# Changes to an antibody Fv against a LuxR-family regulatory protein

The target was a bacterial LuxR-family regulatory protein, possibly a single domain of it: MKAPIAEFSRKYSLSKREQDVLTLLVSRIVNAEEISKRLGISQNTVRIHVKNINTKVGVRSKSEILSTFIGFLGTFYDIPQDLGSDLGIPLPPSARSGVDVVETN

The starting Fv, numbered sequentially along each chain: VH: EVQLEESGPELVKPGASVKISCKASGYSFTYVSANWLRQKPGQGLEWIGWVFPRATTYNEKFKDKATLTADTSSSIVYMHLSSLTSDDNAVYFCTRTTRRGRLAYWGEGTLLTVSS VL: DILMTQTPLSLPVSLGDQASISCRSSQSLLNPFGNIRLEWYLQKPGQSPTLLIYKASNRASGVPDRFSGSGSGTDFTLKISRVEAEDLGVYYCFQLSPSTSTFGAGTKLEVK

All structures and binding effects described here were computed, and none was measured.

## Round 1: isoleucine in place of heavy-chain Phe52, phenylalanine in place of light-chain Asn31

The variant was predicted to bind far worse than the parent sequence, and could not be placed reliably on the target. Phe52, in CDR-H2, had rested against target Gly71, Phe72 and Phe76, while Asn31, in CDR-L1, had hydrogen-bonded to the backbone of target Tyr77. Isoleucine lacks the flat ring and phenylalanine lacks the amide, so either change could have been responsible.

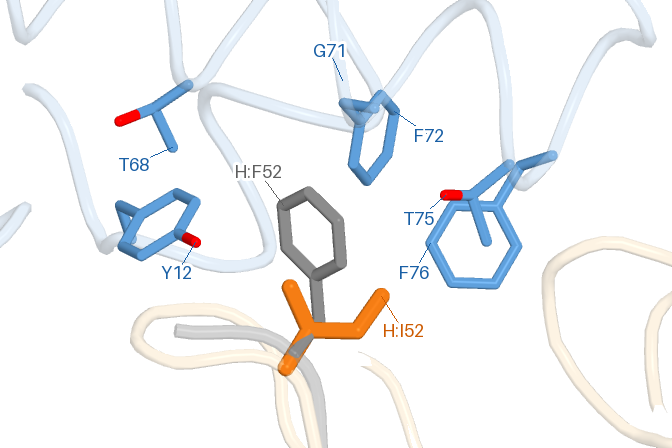
Isoleucine in place of heavy-chain Phe52, overlaid on the parent pose near Gly71, Phe72 and Phe76, with the old side chain gray, the new one orange and target residues blue. Only one of the repeated predictions is pictured each time, with dashes for its possible hydrogen bonds; the description keeps to bonds found in a majority of the models.

## Round 2: tryptophan in place of heavy-chain Tyr27, arginine in place of light-chain Ser61

These changes were predicted to be tolerated, with no clear gain, and the parent sequence stayed. The CDR-H1 ring at position 27 traded target Gly98 for Arg96. In CDR-L2, where serine had grazed target Val102, Arg61 lay along Val101, Val102 and Thr104 and formed a backbone hydrogen bond with Val102. Heavy-chain Arg100 lost its salt bridge to target Glu103, possibly offsetting these additions.

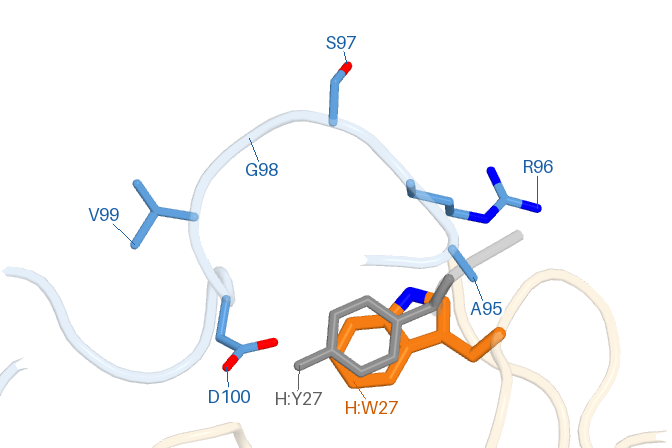
Tryptophan in place of heavy-chain Tyr27, near target Arg96 and Gly98.

## Round 3: arginine in place of heavy-chain Ser33, lysine in place of heavy-chain Arg99

The predicted effect was strongly negative, and no trustworthy pose emerged. Ser33, in CDR-H1, had sat just within reach of target Thr75 and Phe76, where a long, charged side chain may have been hard to accommodate. Arg99, in CDR-H3, had made backbone hydrogen bonds to target Gln81 and Asp100. Lysine preserved its charge, but its separate effect was unknown.

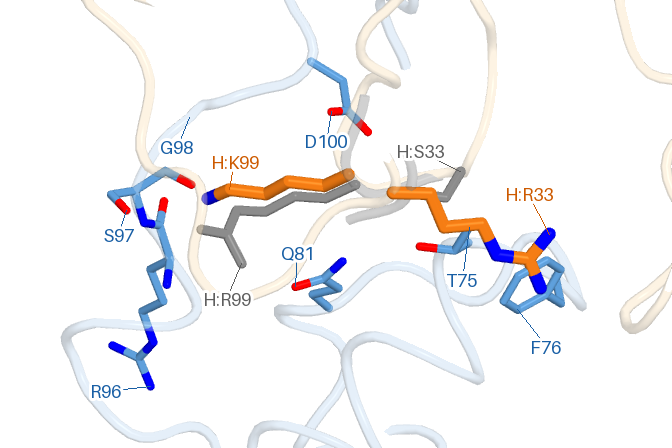
Arginine in place of heavy-chain Ser33 and lysine in place of heavy-chain Arg99, overlaid on the parent pose near target Thr75, Phe76, Gln81 and Asp100.

## Round 4: serine in place of heavy-chain Ala55, tyrosine in place of light-chain Ser61

The modelled interaction became much weaker. Locally, Ser55 in CDR-H2 looked favorable, keeping alanine's contact with target Tyr12 and adding hydrogen bonds to Lys11, while Tyr61 only brushed target Asn105. Heavy-chain Arg100 and Arg102, however, lost their salt bridges to target Glu103. That may have contributed, although the contacts did not fully explain so large a decline.

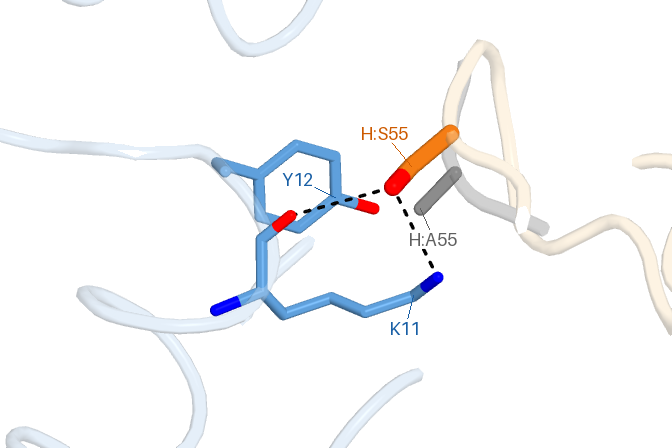
Serine in place of heavy-chain Ala55, beside target Lys11 and Tyr12.

## Round 5: phenylalanine in place of heavy-chain Gly101, glutamate in place of heavy-chain Ala104

This CDR-H3 pair was predicted to be severely damaging and left the binding pose uncertain. Gly101 had lain close to target Gly74 and Thr75, and Ala104 against target Val102. A ring may have crowded the loop or prevented a turn that glycine allowed, and glutamate put a charge where a small hydrophobic contact had been.

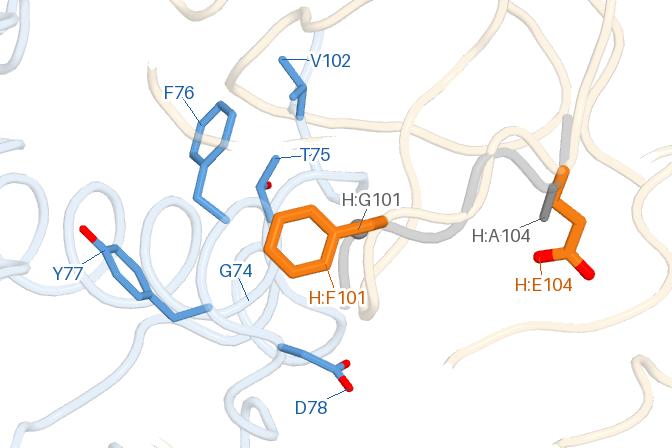
Phenylalanine in place of heavy-chain Gly101 and glutamate in place of heavy-chain Ala104, with target Gly74, Thr75 and Val102.

## Round 6: histidine in place of heavy-chain Tyr31, leucine in place of heavy-chain Thr98

Predicted binding was far worse, and the Fv moved on the target. Tyr31, in CDR-H1, had covered target Ser67, Thr68 and Ala95, whereas the smaller histidine met Val99 instead. Leu98, in CDR-H3, retained threonine's contact with target Val102 but not Asp100. Leaving the helical surface at Ser67 and Thr68 was one plausible cost.

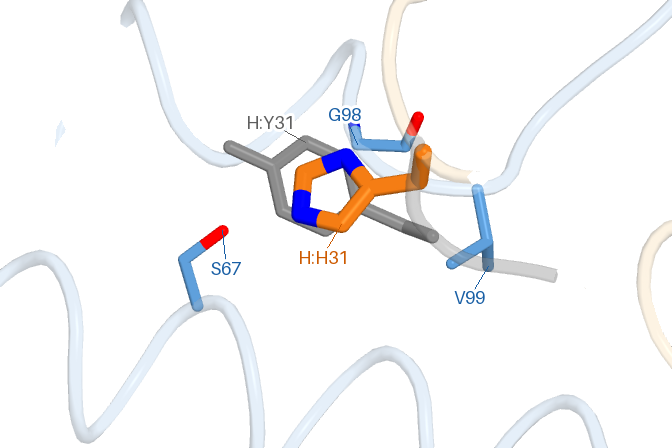
Histidine in place of heavy-chain Tyr31, with the parent overlaid on the new pose near target Ser67 and Val99.

## Round 7: histidine in place of heavy-chain Pro53, lysine in place of light-chain Arg37

The pair was predicted to be advantageous, and the variant became the parent sequence. Pro53, in CDR-H2, had made a backbone hydrogen bond to target Tyr12. His53 leaned on target Thr68, while heavy-chain Phe52 took over the bond to Tyr12 and Arg54 gained one to the backbone of target Thr55. Removing proline's constraint may have let the loop settle more closely. Lys37, in CDR-L1, kept arginine's bond to the target Thr75 backbone, though not its packing against Asp78. Neither change was tested alone.

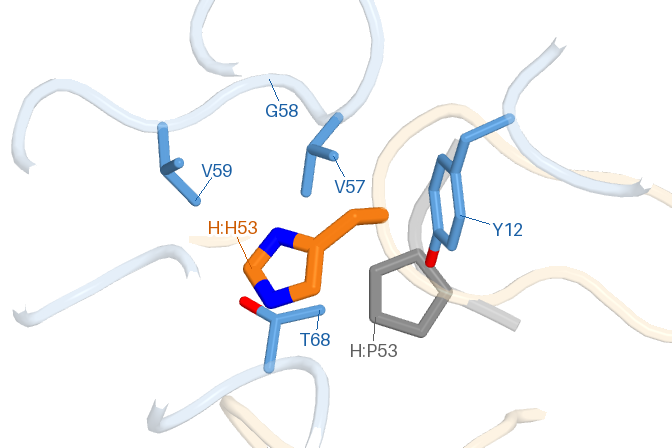
Histidine in place of heavy-chain Pro53, with target Tyr12, Val59 and Thr68.

## Round 8: phenylalanine in place of heavy-chain Tyr105, glutamine in place of light-chain Pro32

A large negative effect was predicted. Phe105, in CDR-H3, pressed against target Val102, which tyrosine had only skimmed. In CDR-L1, Pro32 had rested on target Tyr77, but glutamine contacted Pro4 instead, perhaps sacrificing both ring packing and loop rigidity. Heavy-chain Tyr31 also lost target Ser67, and Arg54 its bond to target Thr55.

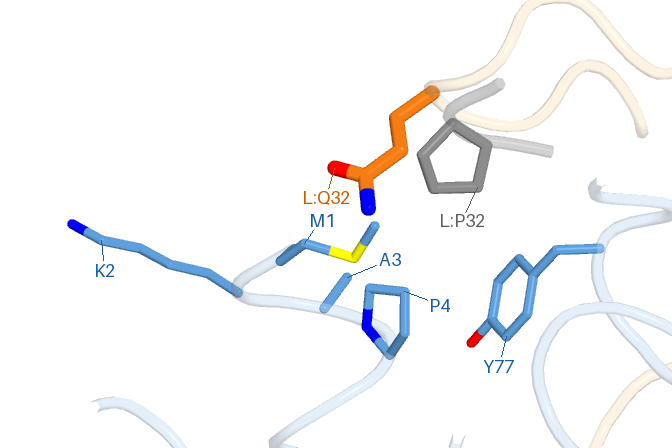
Glutamine in place of light-chain Pro32, near target Pro4 and Tyr77.

## Round 9: tyrosine in place of heavy-chain Thr57, methionine in place of light-chain Phe33

The modelled interaction weakened sharply as the pose shifted. Thr57, in CDR-H2, had hydrogen-bonded to target Lys11, whereas the bulkier tyrosine only packed against Lys11 and Phe76. Met33, in CDR-L1, kept phenylalanine's contacts with target Pro4, Tyr77 and Ile79 but lost Met1. Heavy-chain Arg54 also lost its bond to target Thr55 and approached target Arg60, probably a repulsive encounter.

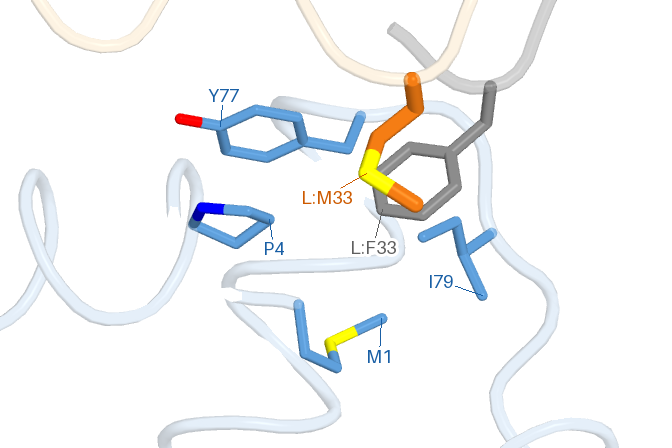
Methionine in place of light-chain Phe33, with target Met1, Pro4, Tyr77 and Ile79.

## Round 10: serine in place of heavy-chain Tyr27, methionine in place of light-chain Asn31

This variant was predicted to bind much worse, in a displaced pose. Tyr27 had touched target Ser94 in the current parent, but serine found no lasting partner. Met31 still lay against target Tyr77 without asparagine's hydrogen bond to its backbone, and heavy-chain Tyr31 came away from target Ser67 and Thr68. Together with round 1, this suggested that hydrophobic bulk could not replace the amide.

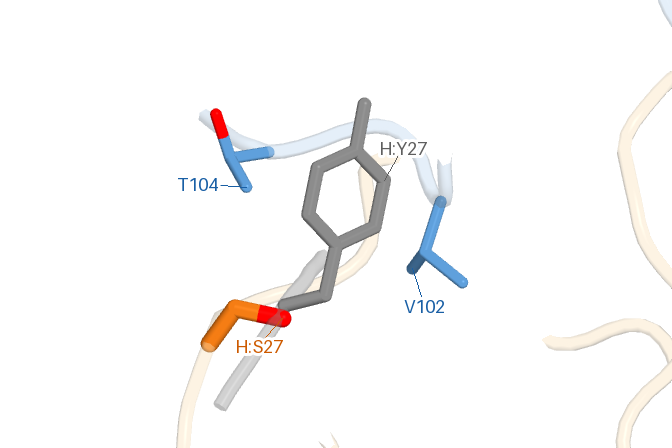
Serine in place of heavy-chain Tyr27, with the parent overlaid on the new pose near target Val102 and Thr104.

## Round 11: leucine in place of heavy-chain Tyr27, arginine in place of heavy-chain Ser33

The changes were predicted to be highly damaging. Leu27 gave up target Ser94 and scarcely reached Glu103. Arg33 packed against target Phe76, but the Fv shifted, and heavy-chain Phe52 lost target Gly71 and its bond to Tyr12. A new salt bridge from light-chain Lys37 to target Asp78 did not compensate. As in round 3, arginine may have been too large for position 33.

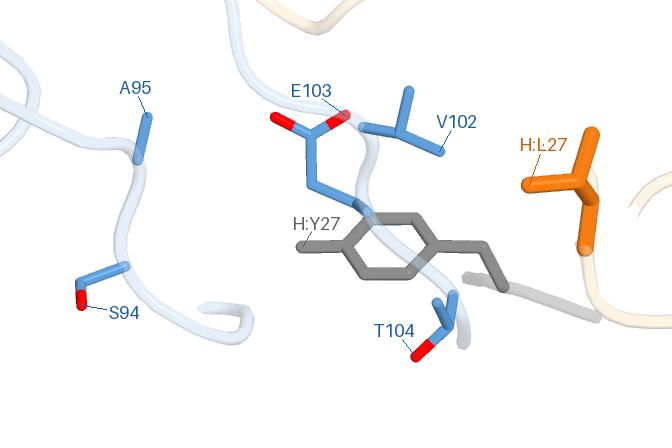
Leucine in place of heavy-chain Tyr27, near target Ser94 and Glu103.

## Round 12: proline in place of heavy-chain Ser33, serine in place of heavy-chain Thr57

The predicted effect was positive, and both changes joined His53 and Lys37 in the parent sequence. Pro33 nestled against target Thr75 and Phe76, which serine had hardly reached, so its compact, nonpolar ring probably filled the space without crowding it. Ser57 preserved the hydrogen bond to target Lys11 with a smaller side chain. The new packing pointed toward proline, although the contributions were not separated.

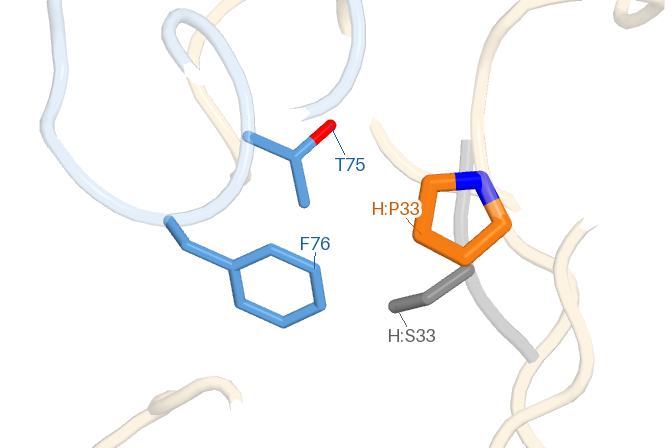
Proline in place of heavy-chain Ser33, beside target Thr75 and Phe76.

## Round 13: phenylalanine in place of heavy-chain Tyr27, valine in place of light-chain Ala60

Predicted binding was essentially unchanged, so the parent sequence was retained. Tyr27 had no stable partner in this parent, and phenylalanine reached target Asp100, while heavy-chain Tyr31 lost target Thr68. Neither alanine nor valine at position 60, in CDR-L2, engaged the target consistently. The shifting partners of position 27 suggested that this end of the target offered little firm anchorage.

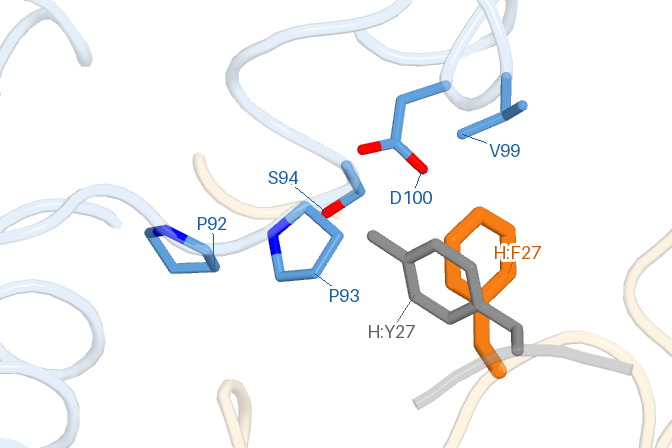
Phenylalanine in place of heavy-chain Tyr27, near target Ser94 and Asp100.

## Round 14: lysine in place of heavy-chain Arg102, glutamate in place of light-chain Phe33

The modelled interaction got weaker and the pose changed. Arg102, in CDR-H3, had formed a salt bridge with target Asp78, but lysine turned to Glu103, and heavy-chain Arg100 also left Asp78. Glu33 hydrogen-bonded to the target Met1 backbone and kept Pro4 and Tyr77, yet lost Ile79. Both the broken charge pairing and the charge on a hydrophobic patch were plausible costs.

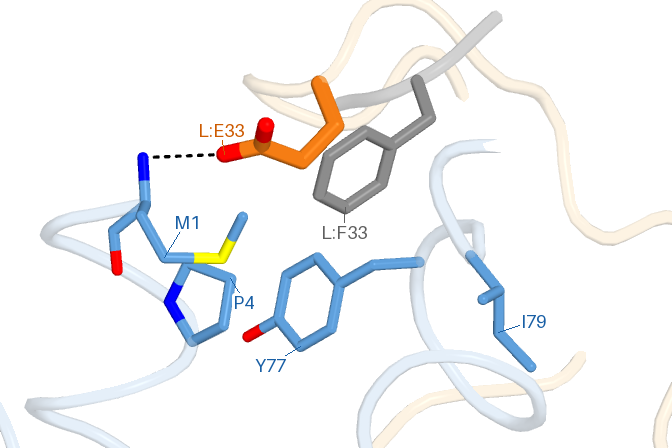
Glutamate in place of light-chain Phe33, with target Met1, Pro4, Tyr77 and Ile79.

## Round 15: isoleucine in place of heavy-chain Phe52, asparagine in place of heavy-chain Thr98

The variant was predicted to bind worse. Ile52 kept the backbone hydrogen bond to target Tyr12 but exchanged Thr68, Gly71 and Phe72 for Phe76, and heavy-chain Ser57 lost its bond to target Lys11. Position 98 made only glancing contact before and after. Consistent with round 1, the broad ring seemed to suit this helical surface better than a branched side chain.

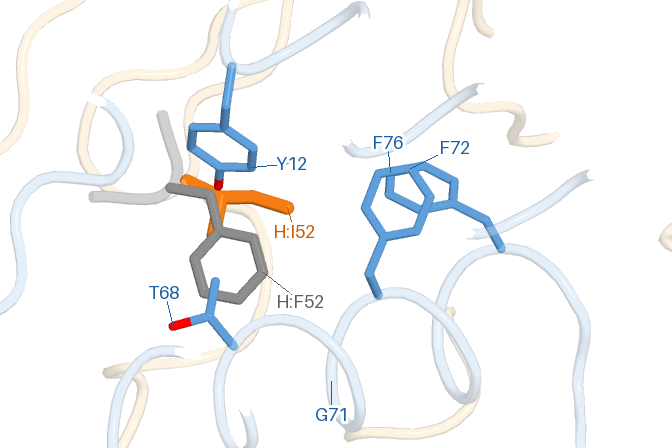
Isoleucine in place of heavy-chain Phe52, with target Tyr12, Thr68, Gly71, Phe72 and Phe76.

## Round 16: asparagine in place of heavy-chain Tyr105, lysine in place of light-chain Ala60

Both together were predicted to be tolerated, without displacing the parent sequence. Tyr105 had no persistent contact, asparagine merely grazed target Val102, and position 60 stayed clear of the target. Tolerance of so different a residue at 105 suggested that light-chain Gln32 had been the greater problem in round 8.

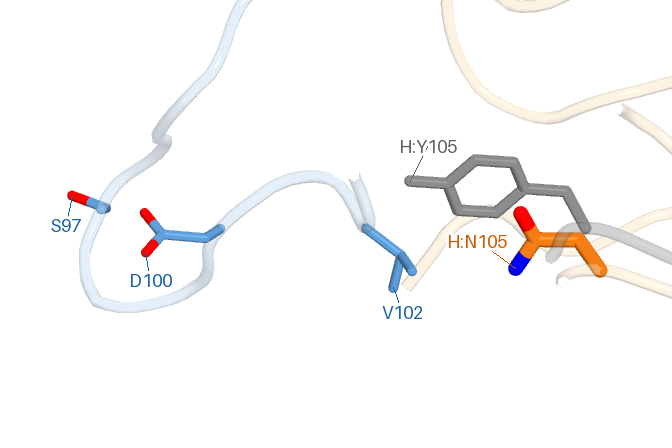
Asparagine in place of heavy-chain Tyr105, near target Asp100 and Val102.

## Round 17: phenylalanine in place of heavy-chain Tyr27, glycine in place of heavy-chain Arg54

The predicted effect was negative, and the changes were dropped. Neither ring at position 27 held a steady contact. Gly54 retained the backbone hydrogen bond with target Val57 but lost arginine's bond to Thr55 and its packing on Val57 and Gly58. Since Phe27 had been tolerated in round 13, removing the arginine side chain was the likelier cause.

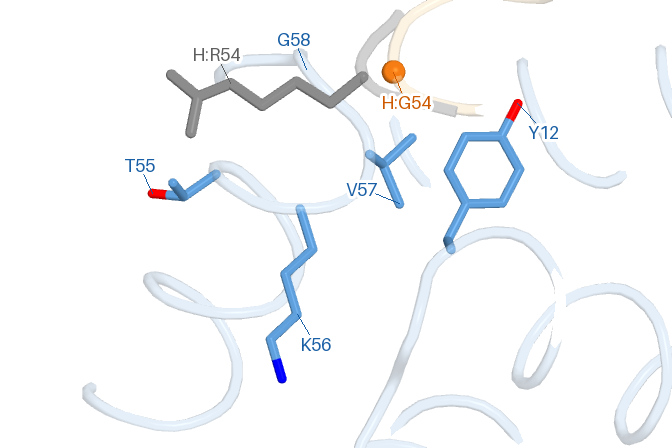
Glycine in place of heavy-chain Arg54, beside target Thr55, Val57 and Gly58.

## The final design and the target's preferences

The best design came from round 12, carrying heavy-chain Pro33, His53 and Ser57 and light-chain Lys37. It was predicted to bind far better than the starting Fv, with a confidently modelled interface.

Final sequence: VH: EVQLEESGPELVKPGASVKISCKASGYSFTYVPANWLRQKPGQGLEWIGWVFHRATSYNEKFKDKATLTADTSSSIVYMHLSSLTSDDNAVYFCTRTTRRGRLAYWGEGTLLTVSS VL: DILMTQTPLSLPVSLGDQASISCRSSQSLLNPFGNIKLEWYLQKPGQSPTLLIYKASNRASGVPDRFSGSGSGTDFTLKISRVEAEDLGVYYCFQLSPSTSTFGAGTKLEVK

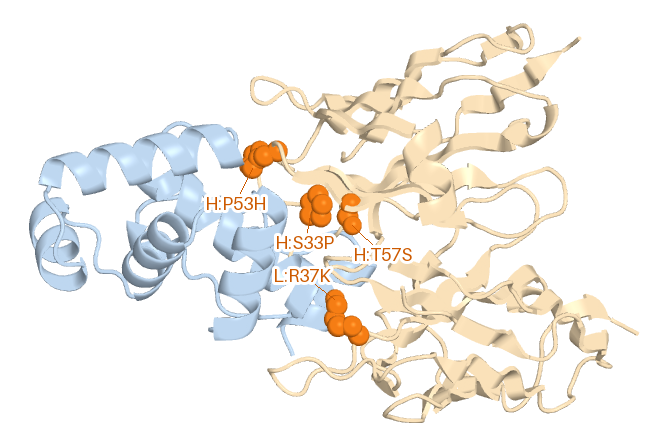
The final complex, with the target pale blue, the binder pale orange and side chains differing from the start as orange spheres.

The predictions favored close packing along the target surface from Ser67 to Phe76, using aromatic rings at heavy-chain 31, 50 and 52 and a compact proline at 33, with light-chain Leu96 and Pro98 also covering Phe76. Nearby, they favored a small hydroxyl side chain at heavy-chain 57 for target Lys11, histidine at 53 (finally against target Val59), and arginine at 54 to reach the target Thr55 backbone.

Around target Tyr77, the favored light-chain residues were a hydrogen-bonding Asn31 and nonpolar Pro32 and Phe33, with Asn35 and Lys37 bonding to the target backbone. Target Asp78 was best served by positive charge from heavy-chain Arg100 and Arg102.

The predictions argued against bulk at heavy-chain 33, 57 or 101, removing the rings at heavy-chain 52 or light-chain 33, and replacing light-chain Asn31 with a hydrophobic residue. Added contacts with the target's C-terminal stretch brought no clear predicted gain. Because every round paired changes, these preferences for individual positions remained inferences.